# Editing a minibinder against an SGNH/GDSL hydrolase

Our target is an SGNH/GDSL hydrolase family protein from Paenibacillus.

Target sequence: MLGYAALGDSITYGLNASAADRAYHSRVVSMLAAKGVKAKRTVLARPGWTSADLAEALSVDPGRLRAASTVSVWIGGVDLIHAGVDALQGVGISVEARMHQYSRRLAAILQMIRTIGSFDVICCTQYNPYPNSPLAVQGVSMLNQEIQKQAERVGCRIAPVDQWFAGQEARLIDGYRSGTVEEVYRGITAVHPNEKGHAVIAAGLFPLVYAGMVRLQ

Starting binder: DEERQYIARKLWRFLARLRKRGAPPGQVALARDIYVYFAFAGGGGLDDSRDELVAKDPDLDDVFDMYDDYYDADDDDEFDDLLDDYFRRWRRRR

Predicted starting complex, target first:
Amino acid sequence: MLGYAALGDSITYGLNASAADRAYHSRVVSMLAAKGVKAKRTVLARPGWTSADLAEALSVDPGRLRAASTVSVWIGGVDLIHAGVDALQGVGISVEARMHQYSRRLAAILQMIRTIGSFDVICCTQYNPYPNSPLAVQGVSMLNQEIQKQAERVGCRIAPVDQWFAGQEARLIDGYRSGTVEEVYRGITAVHPNEKGHAVIAAGLFPLVYAGMVRLQ
Amino acid sequence: DEERQYIARKLWRFLARLRKRGAPPGQVALARDIYVYFAFAGGGGLDDSRDELVAKDPDLDDVFDMYDDYYDADDDDEFDDLLDDYFRRWRRRR
């Protein structure tokens, strides 16, 4: 039996009612089944996880990946949000320095995955819920540059989620209003994919996951 | 919906106030983690009750406890008196 493990944060965890049974990784497994591929699904994700939290979880329980063949990694959005909140409140450590710290954590995560087993690994870039804010555009660009850099260095495939969402943010993001960071001051901060967003993520991931599973058999 | 936005604004202001008064870095980091968790990481459907949200994510219990202490308040000083207890519970979970 093949396995698909999704590693991440709240987006992977799928907290809201529309995402619980309809999260992107559940949809990917359903699409595999429609192609005659049975895969066990593992989710290693918690709301609010940073790259450091995911690294710790893998360190504590590397056996969590035991059944997997393909692993997708969707982490770093919370790292960027921490840095952005600090910057908006005037804290001195730069977002760039925070993204370099994230990059080292991501490198450690990818190395741990490679040490645990011979998996087909997919790194996901992050979409930008605030595309009309230059600050958010810059921050997400830095995050995604680090994701691409580390994935290329280790030889992981990239799921370019930011490209799938570009120009579609209002349609794909739950709670999308004006796409500006000023909404944060009003408490408008729900940035999870809606049901269509999860479907778009799954549609993009499925061919990558399927190709990897065929290759590993 | 409007309740979630209100709580997020309160937690944002609380974090800013801790920074302004020079609170210990560990306390500031925990307050930021709680704010980010509630405002950005939290979810659930429009129809979910607090009990349903906490059942899905027990870590939200501490956030709702802090909100309940502030539900009618304009006075942030009372909230400060409870900080050590909230941070102790949050640290144990994370």
């Amino acid at each position: 039996m093949l396995g698909y493990a999704a590693l991440g944060d709240s987006i992977t965890y799928g907290l809201n009612a529309s995402a619980a049974d309809r999260a992107y990784h559940s949809r990917v497994v359903s699409m595999l089944a429609a192609k005659g591929v049975k895969a066990k699904r593992t989710v290693l994700a918690r709301p609010g996880w940073t790259s450091a939290d995911l690294a710790e979880a893998l360190s504590v329980d590397p056996g969590r990946l035991r059944a997997a063949s393909t692993v997708s990694v969707w982490i770093g959005g919370v790292d960027l949000i921490h840095a952005g909140v600090d910057a908006l409140q005037g804290v001195g450590i730069s977002v760039e320095a925070r993204m370099h710290q994230y990059s080292r954590r991501l490198a450690a995560i990818l190395q741990m995955i490679r040490t645990i087993g011979s998996f087909d690994v997919i790194c996901c870039t992050q979409y930008n819920p605030y595309p009309n804010s230059p600050l958010a555009v810059q921050g997400v660009s830095m995050l995604n540059q680090e994701i691409q850099k580390q994935a290329e260095r280790v030889g992981c495939r990239i799921a370019p989620v930011d490209q799938w969402f570009a120009g579609q943010e209002a349609r794909l993001i739950d709670g999308y209003r004006s796409g500006t960071v000023e909404e944060v001051y009003r408490g408008i901060t729900a940035v999870h994919p809606n049901e269509k967003g999860h479907a778009v993520i799954a549609a993009g991931l499925f061919p990558l996951v399927y190709a990897g599973m065929v290759r590993l058999q | 919906d409007e309740e979630r936005q209100y709580i997020a604004r309160k937690l944002w202001r609380f974090l800013a106030r801790l920074r302004k008064r020079g609170a210990p870095p560990g306390q500031v980091a925990l307050a930021r983690d709680i704010y980010v968790y509630f405002a950005f990481a939290g979810g659930g459907g429009l129809d979910d009750s607090r009990d349903e949200l906490v059942a899905k994510d027990p870590d939200l219990d501490d956030v709702f406890d802090m909100y309940d202490d502030y539900y009618d308040a304009d006075d942030d000083d009372e909230f400060d008196d409870l900080l050590d207890d909230y941070f102790r519970r949050w640290r144990r979970r994370r």

The structures and binding effects we discuss are model predictions, so experiments might tell a different story.

## Aspartate 33 to asparagine, valine 36 to tyrosine

With these edits applied to helix 2 of the starting binder, our first baseline, predicted binding is greatly reduced. Val36 nestles against target Ile81 and His82, whereas tyrosine trades Ile81 for Val85. Asn33 has no stable contact, and binder Arg32 loses target His82 and its salt bridge to Asp86. Perhaps the larger ring crowds that arginine out.

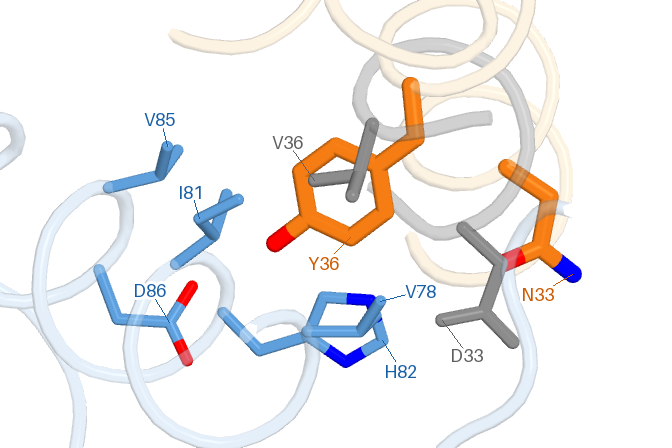
Valine 36 to tyrosine and aspartate 33 to asparagine, with old side chains gray, new ones orange, and target Ile81, His82, Val85 and Asp86 blue. The close-ups each come from a single predicted structure, whose polar contacts are dashed; some don't hold up in repeat predictions, and the text doesn't count them.

## Glutamine 5 to leucine, leucine 15 to isoleucine

In the model, these helix 1 edits render the binder far less sticky. Leu5 adds target Arg186 to the contact with Gly187, and Ile15 still meets target Gln89. But the pose shifts: binder Arg9 lets go of target Arg186, and binder Trp12 loses target Val184. Those losses may outweigh the gains.

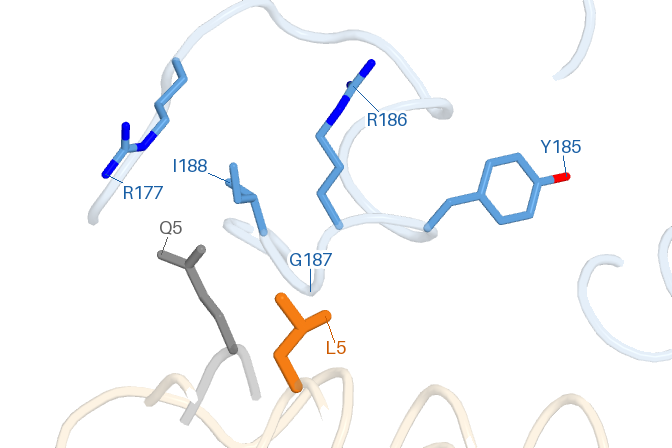
Glutamine 5 to leucine, beside target Arg177, Arg186 and Gly187.

## Valine 28 to alanine, aspartate 57 to asparagine

If the binder takes on these edits, its engagement is predicted to improve. Position 28, in helix 2, has no lasting target contact either way, and loop position 57 only grazes the target's Leu15. Binder Asp33 gains a hydrogen bond to target His82, but the edited residues' own contacts don't explain the improvement. This mutant becomes our baseline.

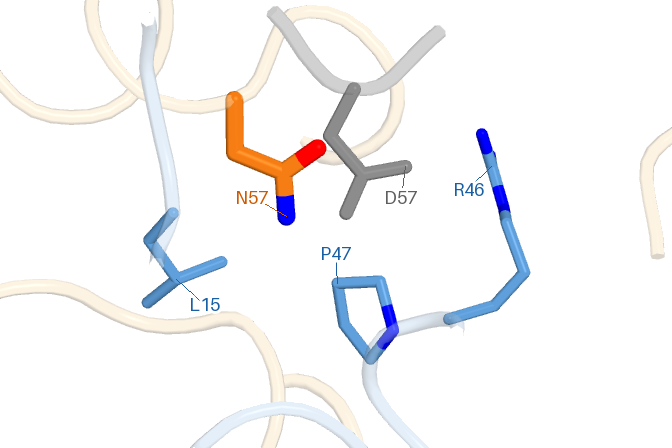
Aspartate 57 to asparagine, near target Leu15, Arg46 and Pro47.

## Glutamine 5 to glutamate, phenylalanine 38 to aspartate

With both edits applied, computed binding is enhanced. Glu5 keeps target Gly187, adds Ile188 and forms a salt bridge with Arg177, which neutral glutamine cannot do. Binder Glu52 also pairs with target Arg46. Charge matching is a plausible reason, although helix 2 position 38, without stable contacts before or after, could act indirectly. We carry both edits forward.

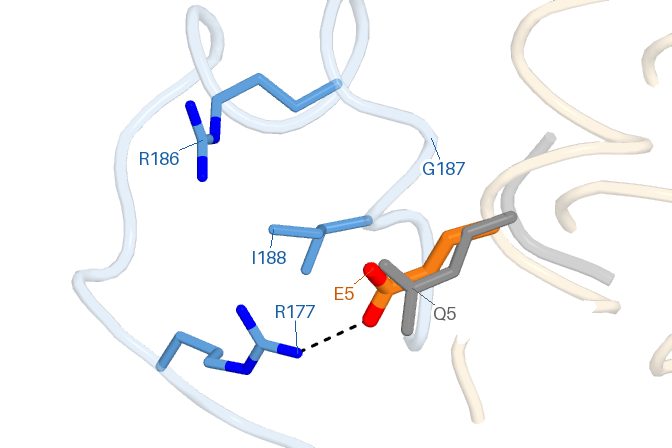
Glutamine 5 to glutamate, with target Arg177, Gly187 and Ile188.

## Phenylalanine 40 to glutamine, alanine 41 to leucine

These helix 2 edits render the modelled binder far less sticky, leaving no reliable pose. In the baseline, Phe40 sits among target Ile81, Val184, Thr189 and Val191, a largely greasy patch that probably suits polar glutamine poorly. Ala41 only brushes the target, and we cannot separate the effect of enlarging it.

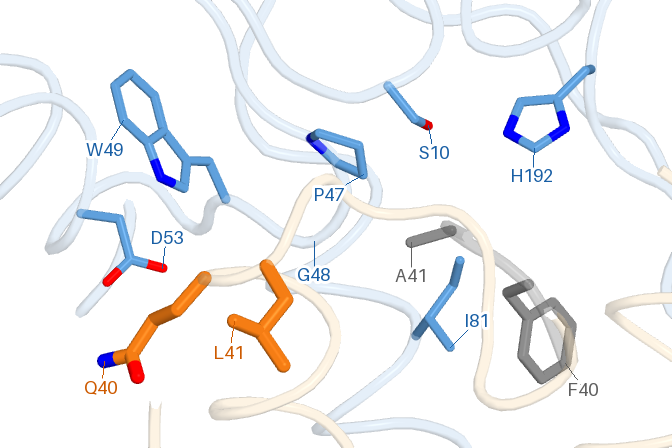
Phenylalanine 40 to glutamine and alanine 41 to leucine, overlaid on the baseline pose near target Pro47, Ile81 and His192.

## Leucine 15 to tyrosine, arginine 32 to glutamine

If the binder adopts this pair, its engagement is expected to suffer badly, and its placement becomes uncertain. Binder Leu15 normally rests on target Gln89, while Arg32 lies against target His82 and Val85 and pairs with Asp86. Glutamine cannot supply that charge, and tyrosine may be too bulky at 15.

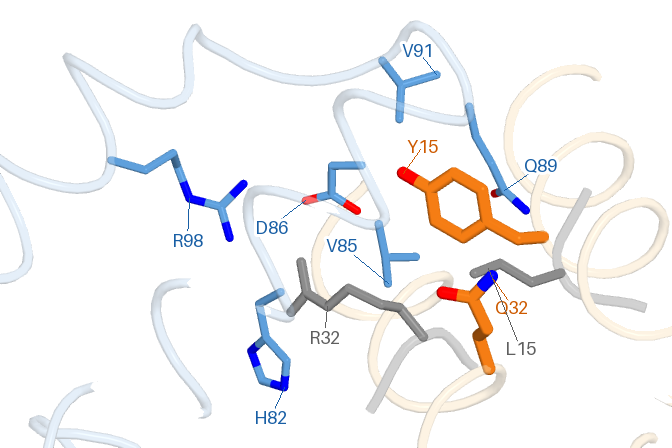
Arginine 32 to glutamine and leucine 15 to tyrosine, overlaid on the baseline pose near target His82, Asp86 and Gln89.

## Leucine 15 to isoleucine, glutamate 52 to asparagine

With these edits applied, predicted binding falls sharply. In helix 3, the salt bridge from Glu52 to target Arg46 dwindles to a glancing touch. Ile15 keeps target Gln89, though binder Arg19 stops packing there. The missing charge is one suspect, but isoleucine, which branches near the backbone, also suits helices less well than leucine.

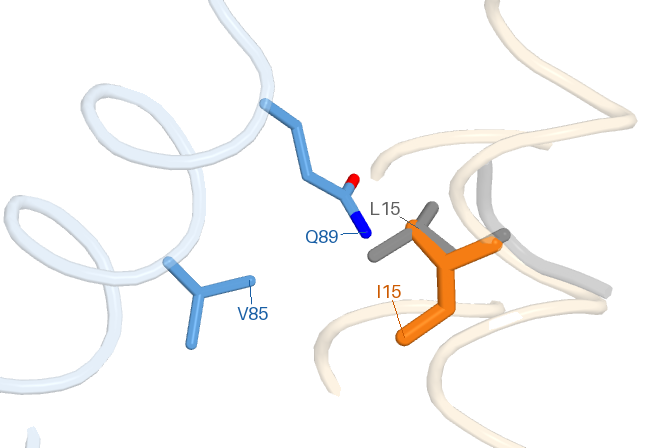
Leucine 15 to isoleucine, beside target Val85 and Gln89.

## Arginine 9 to asparagine, arginine 19 to tyrosine

In the prediction, these helix 1 edits make the binder much less sticky. Arg9 lies along target Arg186 and hydrogen-bonds to its backbone; the shorter asparagine bonds to the backbone of target Tyr185 instead. Tyr19 replaces a salt bridge to target Asp86 with a hydrogen bond. Binder Trp12 also loses its backbone hydrogen bond to target Gln89, so the damage may be spread along the helix.

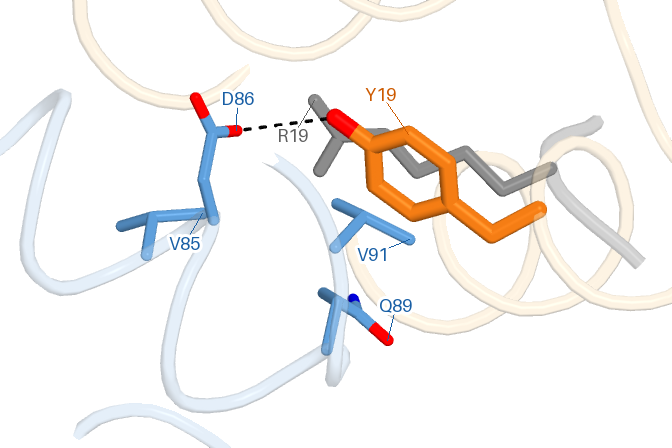
Arginine 19 to tyrosine, with target Asp86, Gln89 and Val91.

## Alanine 8 to leucine, arginine 19 to tyrosine

If the binder takes on this combination, its modelled engagement is impaired. In helix 1, Leu8 touches target Gly187 just as alanine does. Tyr19 stays against target Gln89 and Val91, but again lacks the salt bridge to Asp86. The milder setback suggests that losing Arg9 hurts the previous mutant, or that Leu8 compensates here.

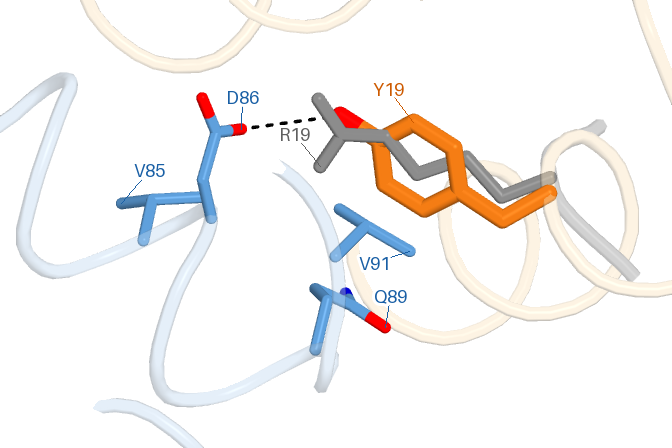
Arginine 19 to tyrosine, near target Val85, Asp86, Gln89 and Val91.

## Tyrosine 35 to phenylalanine, phenylalanine 40 to methionine

With these helix 2 edits applied, computed binding drops steeply, and no dependable pose emerges. Tyr35, which leans on target Val85, loses its hydroxyl, while position 40 exchanges a rigid ring for a flexible chain. Greasiness alone may not satisfy the patch around target Ile81 and Val184, though either edit could be responsible.

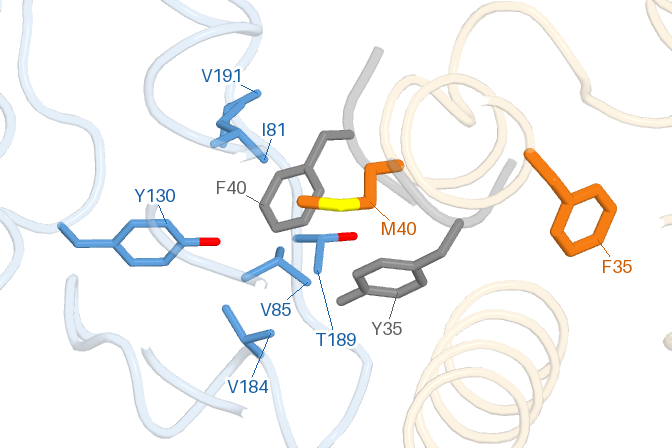
Phenylalanine 40 to methionine and tyrosine 35 to phenylalanine, overlaid on the baseline pose near target Ile81, Val85 and Val184.

## Alanine 16 to arginine, tyrosine 35 to phenylalanine

In the model, this pair leaves the binder far less sticky, without a trustworthy placement. Ala16, in helix 1, just skims target Gln89, where arginine may not fit. Notice that both Phe35 mutants fare badly. The hydroxyl might matter, although the baseline's contact with target Val85 doesn't tell us why.

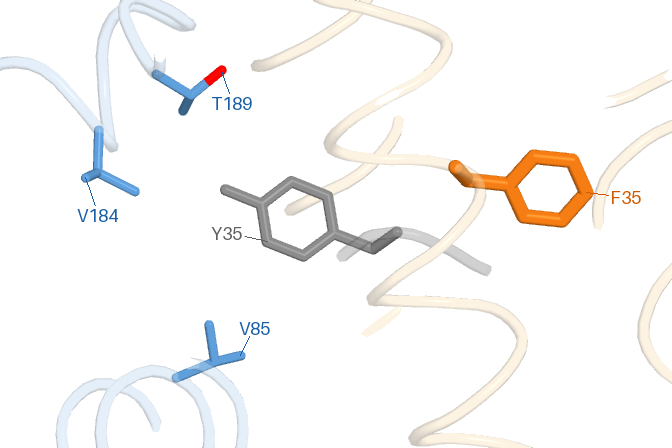
Tyrosine 35 to phenylalanine, overlaid on the baseline pose near target Val85, Val184 and Thr189.

## Arginine 32 to glutamate, alanine 41 to aspartate

If the binder acquires these acids, its engagement is predicted to be severely impaired, with no convincing pose. Arg32 sits near target Arg98, so reversing its charge looks attractive, but that would set an acid against target Asp86. Asp41 may also pay for shedding water near target Pro47 and His192.

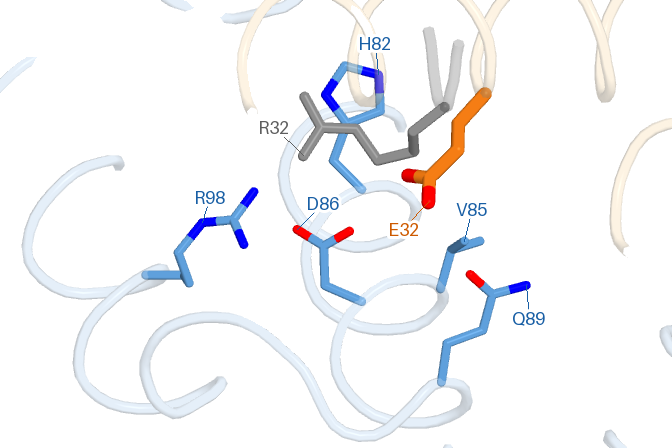
Arginine 32 to glutamate, overlaid on the baseline pose near target His82, Asp86 and Arg98.

## Glutamine 27 to methionine, methionine 66 to alanine

With these edits applied, predicted binding is enhanced. Neither position 27 in helix 2 nor position 66 in helix 4 holds a target contact, before or after. Binder Asp33 even loses its hydrogen bond to target His82, and Arg19 its packing against target Gln89. The contacts leave this gain unexplained, and the mutant becomes our baseline.

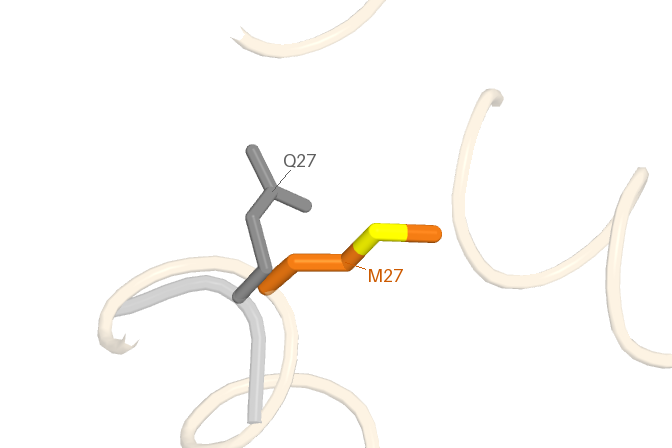
Glutamine 27 to methionine, with no target residue close enough to draw.

## Arginine 19 to leucine, glutamate 52 to alanine

These edits render the modelled binder much less sticky, and its pose is unresolved. In the baseline, Arg19 pairs with target Asp86 and hydrogen-bonds to Gln89, while Glu52 pairs with target Arg46. Nonpolar replacements can do none of this, which probably loosens both regions at once.

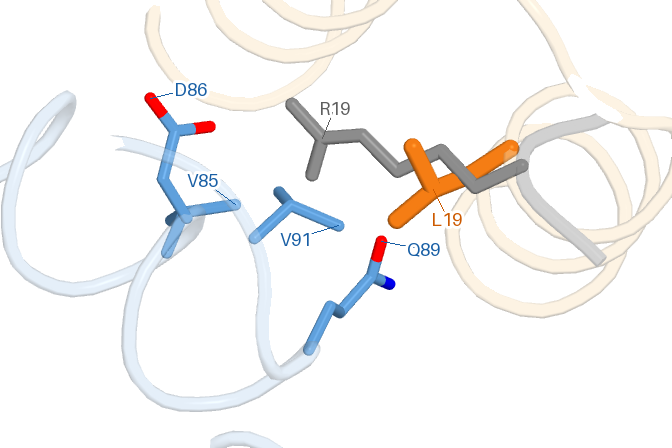
Arginine 19 to leucine, overlaid on the baseline pose near target Asp86, Gln89 and Val91.

## Leucine 15 to isoleucine, alanine 41 to phenylalanine

If the binder takes on these edits, its engagement is expected to weaken. Ile15 retains target Gln89, and Phe41 presses against target Ser10, Gly48, Val78 and His192, where alanine makes little contact. Yet binder Phe40 loses its backbone hydrogen bond to target His192, and Ala39 its packing against target Thr189. The ring may gain contacts at its neighbors' expense, though Ile15 also appears in other weakened mutants.

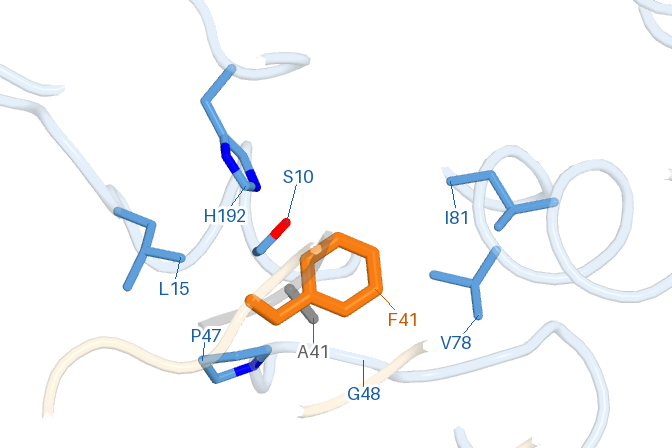
Alanine 41 to phenylalanine, among target Ser10, Gly48, Val78 and His192.

## Arginine 9 to glutamine, arginine 32 to isoleucine

With both arginines replaced, computed binding is greatly reduced, and the model cannot place the binder reliably. Ile32 could in principle pack near target His82 and Val85, but cannot pair with Asp86. Gln9 may fall short of arginine's reach to the backbone of target Arg186.

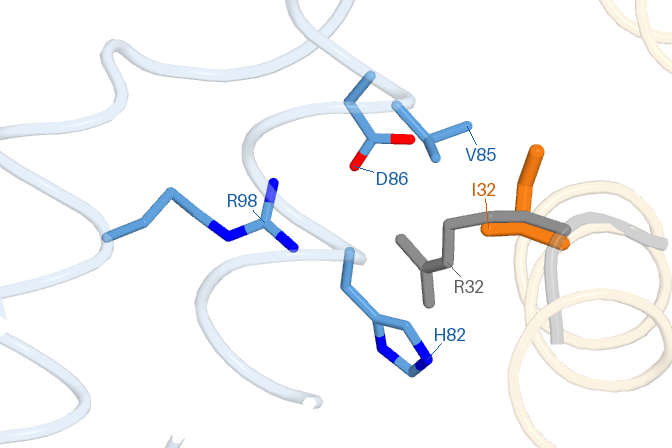
Arginine 32 to isoleucine, overlaid on the baseline pose near target His82, Val85 and Asp86.

## Arginine 32 to isoleucine, aspartate 33 to glutamate

In the prediction, these edits make the binder far less sticky, again with an uncertain pose. Asp33 only grazes target His82, and glutamate preserves its charge. Suspicion therefore falls on losing the salt bridge from Arg32 to target Asp86, though no mutant changes that arginine alone.

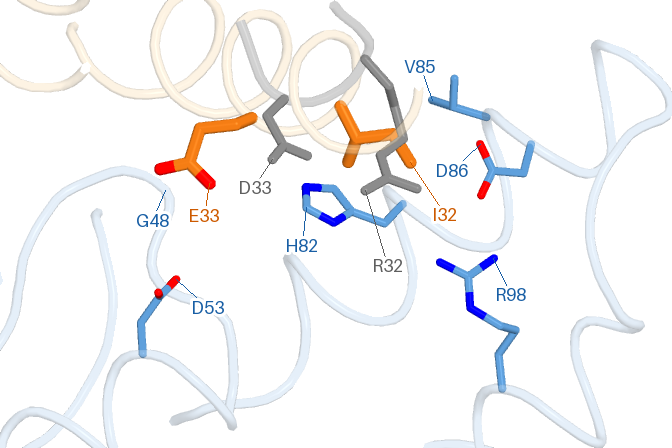
Arginine 32 to isoleucine and aspartate 33 to glutamate, overlaid on the baseline pose near target His82, Asp86 and Arg98.

## Aspartate 33 to serine, alanine 39 to glutamate

If the binder adopts these helix 2 edits, its predicted engagement deteriorates sharply, with no credible pose. Ala39 sits against target Thr189 and makes a backbone hydrogen bond there. Such a close approach may leave little room for charged glutamate, although serine near target His82 could contribute too.

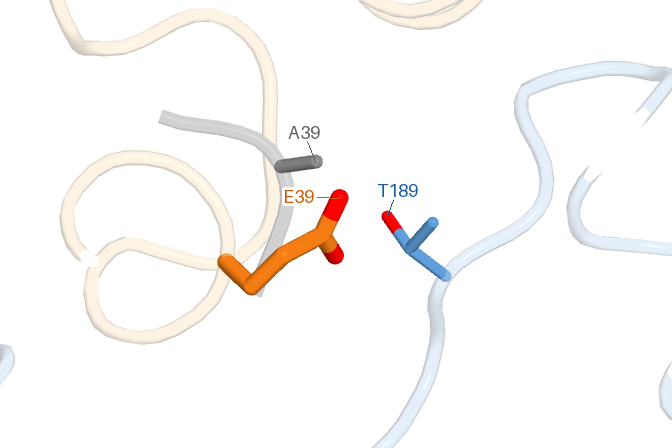
Alanine 39 to glutamate, overlaid on the baseline pose beside target Thr189.

## What this target wants from a binder

Our best design carries valine 28 to alanine, aspartate 57 to asparagine, glutamine 5 to glutamate, phenylalanine 38 to aspartate, glutamine 27 to methionine and methionine 66 to alanine. It is predicted to bind far better than the start, with a confidently modelled interface.

Final binder: DEEREYIARKLWRFLARLRKRGAPPGMAALARDIYVYDAFAGGGGLDDSRDELVAKNPDLDDVFDAYDDYYDADDDDEFDDLLDDYFRRWRRRR

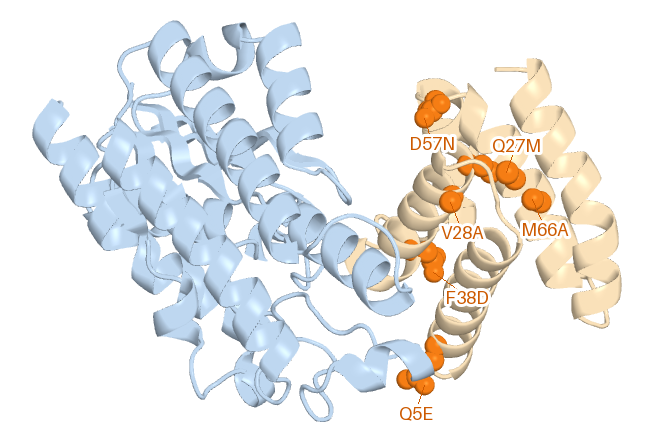
The final complex, with the target pale blue, the binder pale orange and side chains that differ from the start as orange spheres.

Because the edits come in pairs, our lessons about single positions are inferences. The predictions favor a hydrophobic center: binder Trp12 against target Val85, Leu88, Val184 and Tyr185, and binder Phe40 against target Ile81, Val184 and Val191. They favor keeping the binder's Leu15 and Tyr35 alongside, with compact side chains at 36, 39 and 41.

Around that center, they favor matched charges: binder Arg19 and Arg32 facing target Asp86, Glu5 facing target Arg177, and Glu52 facing target Arg46. Binder Arg9 adds a long reach to the backbone of target Arg186. The predictions argue against neutralizing or reversing those charges, removing the ring at 40, or adding bulk where helix 2 already lies close to the target.